The target is an NAD(P)-binding domain-containing protein from Kocuria.

Target sequence: MKLAVVGATGRTGREVVTQALARGHQVQALIRNPDAFQLHHRRLTAIPGDVLEPATLAPLVKGVEAVISAVGIGAQRTPTQVYSAGTQNLLEAMAGTGAQRIITISSGTLADGSTASLGQRAFLSPLLHRLYGASYTDMRHMEQLLEESPAQWTVMRPPYLADRPASGTYRFNTAGITRGIRSLAYPDLAAALLDALQQPDWFRRTVTISG

Starting nanobody, numbered sequentially along the chain: QVQLVESGGGLVQAGGSLRLSCAASGRTSGIYAVGWFRQAQGKEREFVATINVRIDLTYYTNSVKGRFTISRDDATNTVYLQMNSLKPEDTAIYYCAASRRNSFSSYLTERGYDYWGQGTQVTVSS

Structure prediction before any mutation:
Amino acid sequence: MKLAVVGATGRTGREVVTQALARGHQVQALIRNPDAFQLHHRRLTAIPGDVLEPATLAPLVKGVEAVISAVGIGAQRTPTQVYSAGTQNLLEAMAGTGAQRIITISSGTLADGSTASLGQRAFLSPLLHRLYGASYTDMRHMEQLLEESPAQWTVMRPPYLADRPASGTYRFNTAGITRGIRSLAYPDLAAALLDALQQPDWFRRTVTISG
Amino acid sequence: QVQLVESGGGLVQAGGSLRLSCAASGRTSGIYAVGWFRQAQGKEREFVATINVRIDLTYYTNSVKGRFTISRDDATNTVYLQMNSLKPEDTAIYYCAASRRNSFSSYLTERGYDYWGQGTQVTVSS
Repeated sequence: MKLAVVGATGRTGREVVTQALARGHQVQALIRNPDAFQLHHRRLTAIPGDVLEPATLAPLVKGVEAVISAVGIGAQRTPTQVYSAGTQNLLEAMAGTGAQRIITISSGTLADGSTASLGQRAFLSPLLHRLYGASYTDMRHMEQLLEESPAQWTVMRPPYLADRPASGTYRFNTAGITRGIRSLAYPDLAAALLDALQQPDWFRRTVTISG
Repeated sequence: QVQLVESGGGLVQAGGSLRLSCAASGRTSGIYAVGWFRQAQGKEREFVATINVRIDLTYYTNSVKGRFTISRDDATNTVYLQMNSLKPEDTAIYYCAASRRNSFSSYLTERGYDYWGQGTQVTVSS
């Protein structure tokens, strides 16, 4: 497939680009500074732009079959709109091209308090809000935007991500149920994002994954 | 079980070029990536460049991007580092390393590499 990738310089994004190329996809990566982009491949194109600058997105999504937004849960402790405003900009650019498939990353530990274990909610919520609260708030806005859109979206809700080699597996559910806090390796999250391209059961679903 | 031998180091004037070779022998069929690292006197060993030898995906540290090119020759199991526009700051012992891991993040750090060469000296005079 021809894919657009946002967040390609992050830990998850680099794994998505690498694995997409290994699977034979063509990749257009949105890069704020192409001179600093360190990955090179004959099927990889760096598109200069910023997801928060809508005018830069038309070249990114031109001729693509799907968009993967691999903007991960970074250590952002200041207010941000990158998830909500960035996704809205992507959806608007996609509407101009007819591309309908978009896969995004949200948070699995705060997404549905009713489905998380009591221990996860009581113990992790205050710590996670201290470290990532601005990002979580913005991710909920992103999820609302996607639900209101006609796009064939998937929201991936990972657990805590670990910087370790791929295990080659992950567990998932599509019912919005989060069980446990078992960490997931970055390359396993990337594999799940790419698997979502050919998973009709994940269309317009929130997928909770874990290691 | 995999041996790596670097060659091509030496003395060169600033602005000059060198090509390093990393020849692999032994059971190389499990190798996913070959990388180059360097260690200047008194400093930590640092990442320079890597190639995923299965798909020819290359990656460079910012200080060498545009000047260095990593490539491979499957017929001889050899990976090359072409170093152009050399600067005195490029003076170091250069090491090649091979990884059996199928994960991009592994290729950016020393811990991701399972086999190491003994190193070759590159000296760039001003």

All structures and binding changes here are computed predictions, not measurements.

## Trial 1: positions 56 and 59

Against the reference, initially the starting nanobody, changing aspartate 56 to serine and tyrosine 59 to threonine is predicted to be far worse. In the binder's CDR2 loop, Tyr59 hydrogen-bonds to target Gln38 and rests against Gln38 and Leu39, while Asp56 only grazes the target. The variant has no reliable pose, perhaps because threonine lacks the ring's reach.

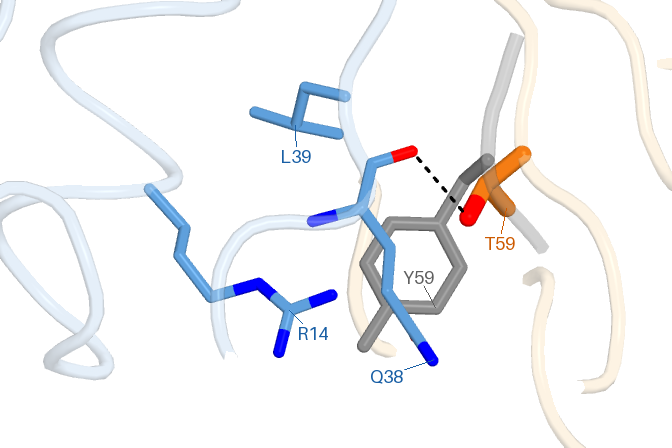
Tyrosine 59 to threonine, with the old side chain gray, the new one orange, and target Arg14, Gln38 and Leu39 blue. The close-ups each come from a single predicted structure, whose polar contacts are dashed; only those that persist from model to model count as bonds in the text.

## Trial 2: positions 104 and 106

Changing phenylalanine 104 to glycine and serine 106 to proline in the binder's CDR3 loop is expected to lower affinity. Phe104 lies against target Arg14, Thr18 and Leu39, and Ser106 brushes target Pro165. Glycine removes the side chain and proline restricts the backbone, so either could explain why the variant's placement is uncertain.

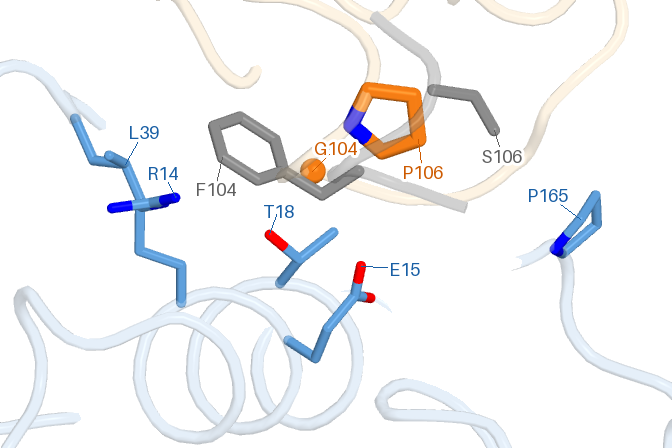
Phenylalanine 104 to glycine and serine 106 to proline, near target Arg14, Thr18, Leu39 and Pro165.

## Trial 3: positions 57 and 105

The predicted effect of leucine 57 to serine with serine 105 to methionine is much weaker binding. Binder Leu57 nestles among target Thr18, Leu39 and His41, while the backbone of binder Ser105 hydrogen-bonds to target Glu15. No dependable pose emerges, and losing leucine's nonpolar fit is one plausible cause.

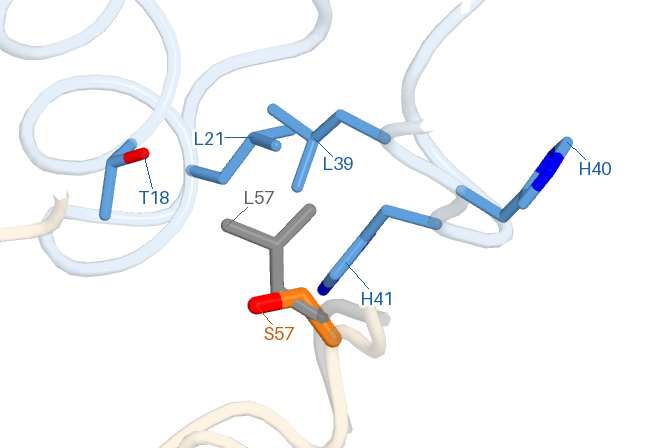
Leucine 57 to serine, near target Thr18, Leu39 and His41.

## Trial 4: positions 56, 57 and 58

With aspartate 56 to glutamine, leucine 57 to tyrosine and threonine 58 to valine, the modelled variant seems to bind far less strongly than the reference. Binder Thr58 and target His40 share a hydrogen bond between their backbones. A bulky neighbour might displace it, though the new contacts are unresolved.

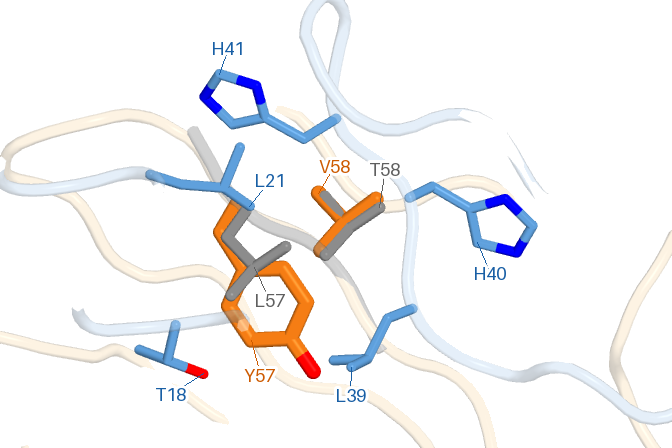
Leucine 57 to tyrosine and threonine 58 to valine, overlaid on the reference pose near target Leu39, His40 and His41.

## Trial 5: positions 56, 104 and 105

Compared with the reference, aspartate 56 to tyrosine, phenylalanine 104 to lysine and serine 105 to tyrosine give a far worse prediction. The variant cannot be placed reliably. Charged lysine may poorly replace the ring beside target Arg14, also positive, and the tyrosines may crowd the interface.

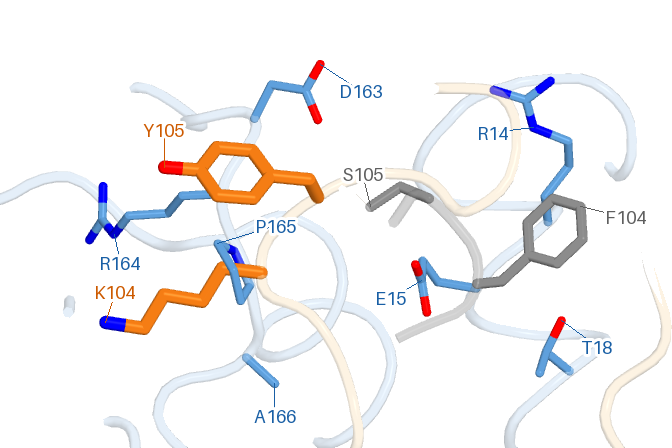
Phenylalanine 104 to lysine and serine 105 to tyrosine, overlaid on the reference pose near target Arg14, Glu15 and Pro165.

## Trial 6: positions 57 and 59

Changing leucine 57 to threonine and tyrosine 59 to phenylalanine is expected to lower affinity sharply. Threonine offers target Leu39 less nonpolar surface, and phenylalanine lacks the hydroxyl that bonds to target Gln38. Either loss could account for the absence of a clear pose.

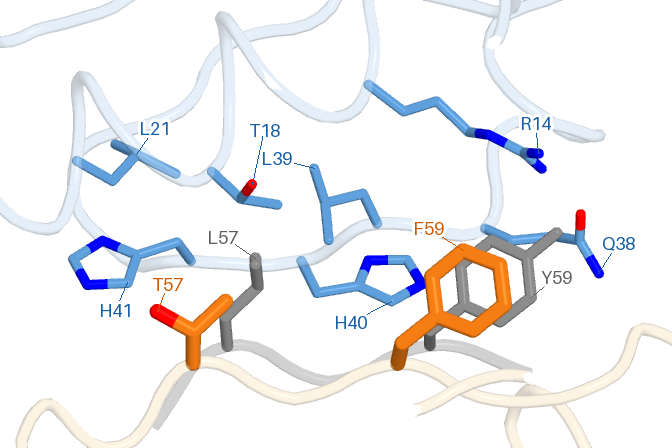
Leucine 57 to threonine and tyrosine 59 to phenylalanine, near target Thr18, Gln38 and Leu39.

## Trial 7: positions 57 and 58

The computed effect of leucine 57 to tyrosine with threonine 58 to valine is much weaker binding. Their contacts around target Leu39, His40 and His41 give way to an uncertain pose. This repeats trial 4 with binder Asp56 intact, so the pair alone suffices for the loss.

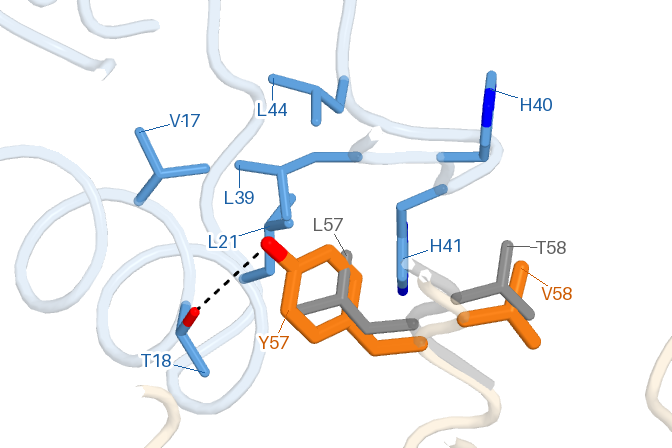
Leucine 57 to tyrosine and threonine 58 to valine, near target Thr18, Leu39, His40 and His41.

## Trial 8: positions 57, 59 and 103

With leucine 57 to phenylalanine, tyrosine 59 to glutamine and serine 103 to arginine, predicted binding appears far weaker than the reference's. Besides altering CDR2 packing, this replaces the serine that hydrogen-bonds to target Glu15. Arginine could in principle pair with glutamate, but no trustworthy pose supports that.

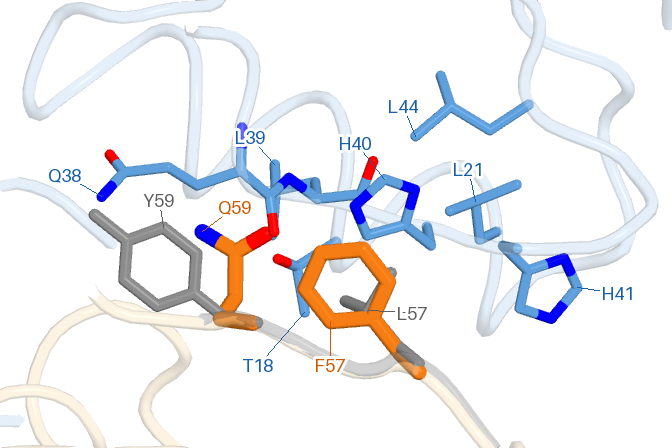
Leucine 57 to phenylalanine and tyrosine 59 to glutamine, overlaid on the reference pose near target Gln38, Leu39 and His41.

## Trial 9: positions 56, 57 and 59

Against the reference, aspartate 56 to glutamate, leucine 57 to phenylalanine and tyrosine 59 to phenylalanine are together predicted to be far worse. Each edit is chemically mild, yet the pose becomes uncertain. The surface around target Gln38 and Leu39 may need a particular shape as well as nonpolar character.

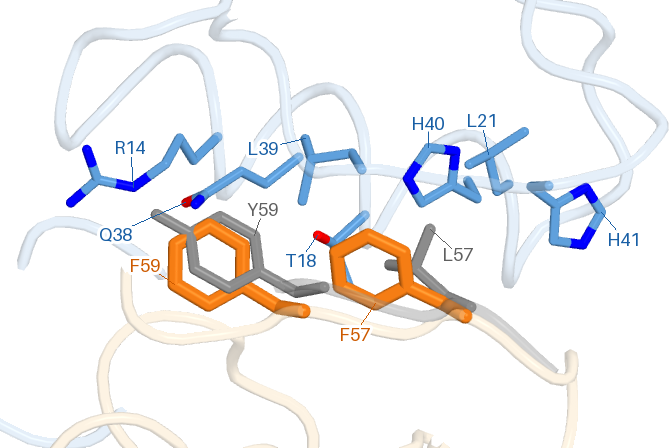
Leucine 57 and tyrosine 59 each to phenylalanine, near target Thr18, Gln38 and Leu39.

## Trial 10: positions 57, 59 and 101

Changing leucine 57 to valine, tyrosine 59 to phenylalanine and arginine 101 to methionine is expected to lower affinity greatly. The new contacts are undetermined. Binder Arg101 has no lasting target contact, so suspicion falls on valine's shorter reach and the missing tyrosine hydroxyl.

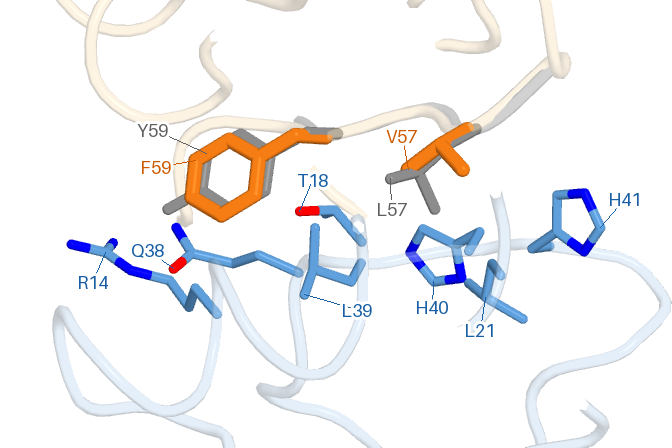
Leucine 57 to valine and tyrosine 59 to phenylalanine, near target Gln38, Leu39 and His41.

## Trial 11: positions 55 and 57

The modelled effect of isoleucine 55 to valine with leucine 57 to glutamine is much weaker binding. Binder Ile55 touches target Ala22, and its backbone hydrogen-bonds to target His41. Trimming it while making position 57 polar may erode the nonpolar patch, and no convincing pose remains.

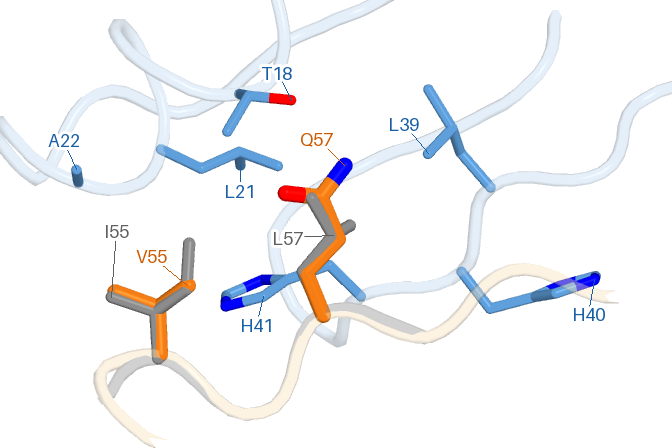
Isoleucine 55 to valine and leucine 57 to glutamine, overlaid on the reference pose near target Ala22, Leu39 and His41.

## Trial 12: positions 55, 58 and 108

With isoleucine 55 to leucine, threonine 58 to histidine and leucine 108 to glutamine, the modelled binder seems to hold far more weakly than the reference. Its pose is unresolved. Binder Leu108 only skims target Arg14, so disturbed backbone bonds from positions 55 and 58 to target His41 and His40 seem the likelier cause.

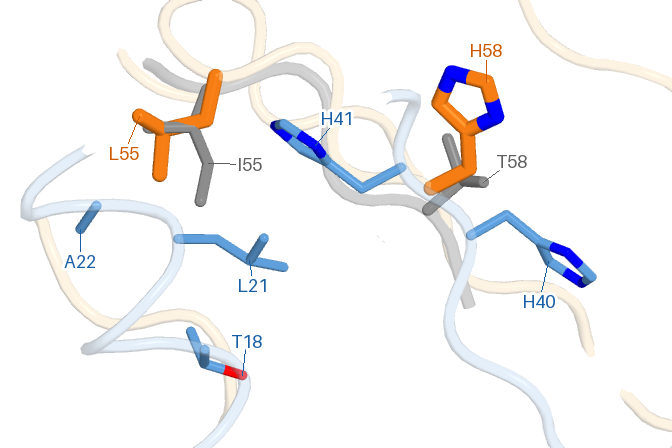
Isoleucine 55 to leucine and threonine 58 to histidine, near target Ala22, His40 and His41.

## Trial 13: positions 103 and 105

Compared with the reference, serine 103 to threonine with serine 105 to asparagine gives a far better prediction. Binder Thr103 trades the bond to target Glu15 for one to the backbone of Ala166, and contacts target Pro165 and Pro187.

Binder Asn105 keeps the backbone bond to target Glu15 and adds hydrogen bonds to target Arg14, Glu15 and the backbone of Arg11. An amide both donates and accepts hydrogen bonds, which probably suits this patch of mixed charge. Both edits enter the reference.

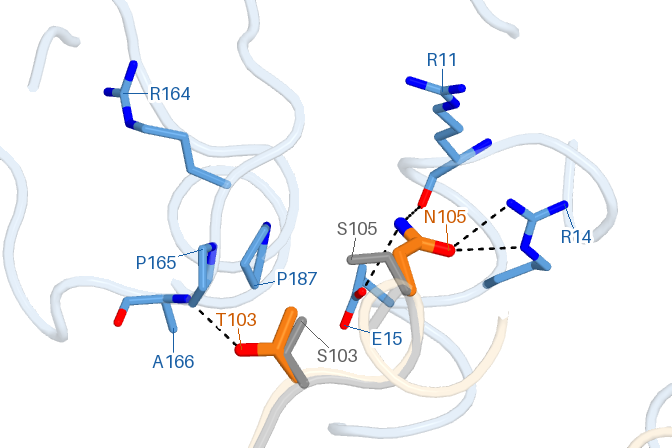
Serine 103 to threonine and serine 105 to asparagine, near target Arg11, Arg14, Glu15, Pro165 and Pro187.

## Trial 14: positions 103 and 104

Changing threonine 103 to serine and phenylalanine 104 to leucine is expected to raise affinity. Binder Ser103 leaves target Pro165 and Ala166, regains Glu15 and keeps Pro187. Binder Leu104 holds target Arg14, Glu15 and Leu39 but loses Thr18, while binder Asn105 now also presses against target Arg11. The smaller residues may let the loop settle better, and both are carried forward.

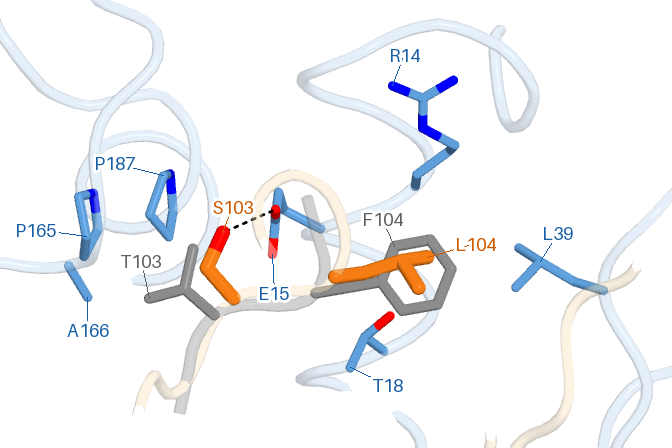
Threonine 103 to serine and phenylalanine 104 to leucine, near target Arg14, Glu15, Leu39 and Pro187.

## Trial 15: positions 100 and 107

The predicted effect of arginine 100 to leucine with tyrosine 107 to arginine is weaker binding. Neither CDR3 position steadily touches the target before or after, so contacts do not explain this. The reference stays.

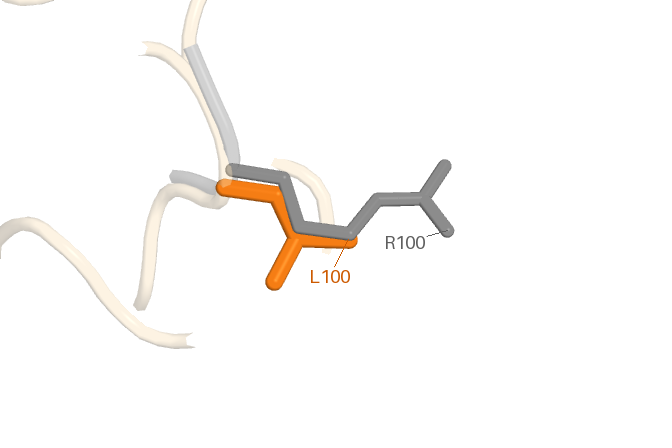
Arginine 100 to leucine, with no target residue close enough to draw.

## Trial 16: positions 52, 100 and 107

With asparagine 52 to aspartate, arginine 100 to leucine and tyrosine 107 to arginine, the modelled variant seems to bind more strongly than the reference. Only binder Asp52 separates it from trial 15, so that edit makes the difference in this background. Like asparagine, it merely grazes target Thr18, but binder Leu104 now gains contact there, suggesting an indirect adjustment. All three edits are kept.

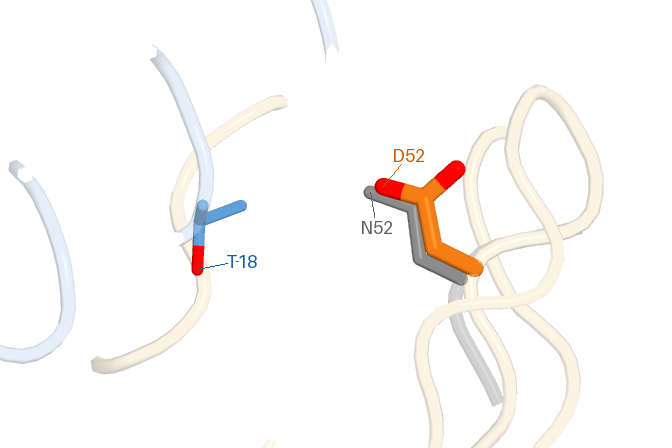
Asparagine 52 to aspartate, near target Thr18.

## Trial 17: positions 57, 58 and 103

Against the reference, leucine 57 to glutamine, threonine 58 to histidine and serine 103 to tyrosine are together predicted to be far worse. No reliable pose results. The CDR2 edits may disrupt the fit along target Leu39 to His41, and tyrosine may be too large for serine's place beside target Glu15 and Pro187.

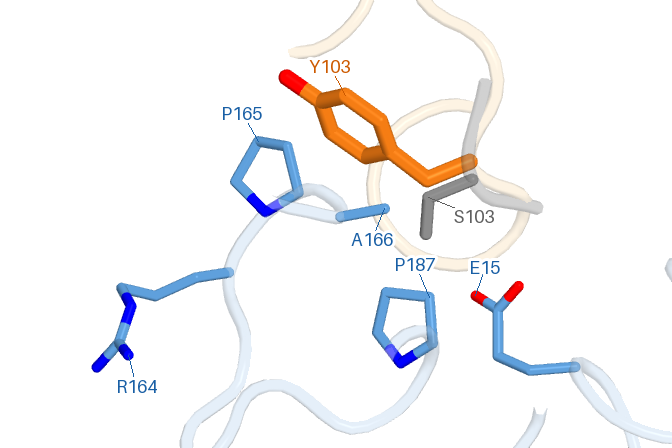
Serine 103 to tyrosine, overlaid on the reference pose near target Glu15, Pro165 and Pro187.

## What the predictions favor

The best design comes from trial 16 and is predicted to bind far better than the start. It differs by Asp52, Leu100, Leu104, Asn105 and Arg107.

Final sequence: QVQLVESGGGLVQAGGSLRLSCAASGRTSGIYAVGWFRQAQGKEREFVATIDVRIDLTYYTNSVKGRFTISRDDATNTVYLQMNSLKPEDTAIYYCAASLRNSLNSRLTERGYDYWGQGTQVTVSS

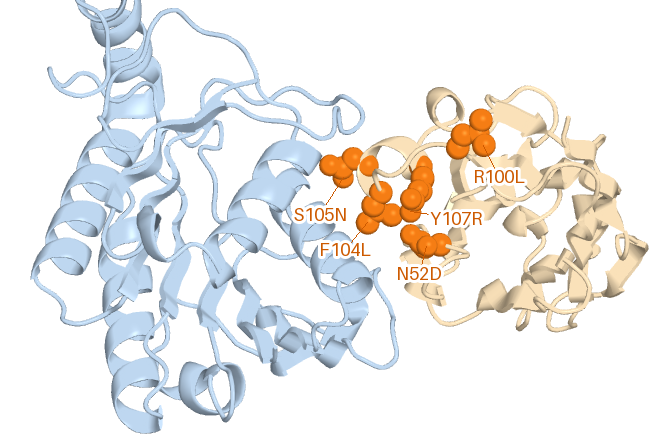
The final complex, with the target pale blue, the binder pale orange and side chains that differ from the start as orange spheres.

In CDR2, the predictions favor nonpolar Ile55 against target Leu21 and Ala22, and Leu57 against target Thr18, Leu39 and His41. They also favor keeping binder Thr58, with its backbone bond to target His40, and binder Tyr59, whose ring and hydroxyl meet target Gln38. The binder's framework residues Tyr60, Asn62 and Lys65, never edited, extend this surface.

In CDR3, they favor a small hydroxyl side chain at 103, a medium nonpolar one at 104 and asparagine's amide at 105, which together engage target Arg11, Arg14 and Glu15. Binder Leu100 and Arg107 are favored only with Asp52 alongside.

The predictions argue against reshaping positions 55 to 59, especially Leu57, against glycine or lysine at 104, and against large residues at 103 or 105. These cautions all come from combined edits, so each position's share remains an inference.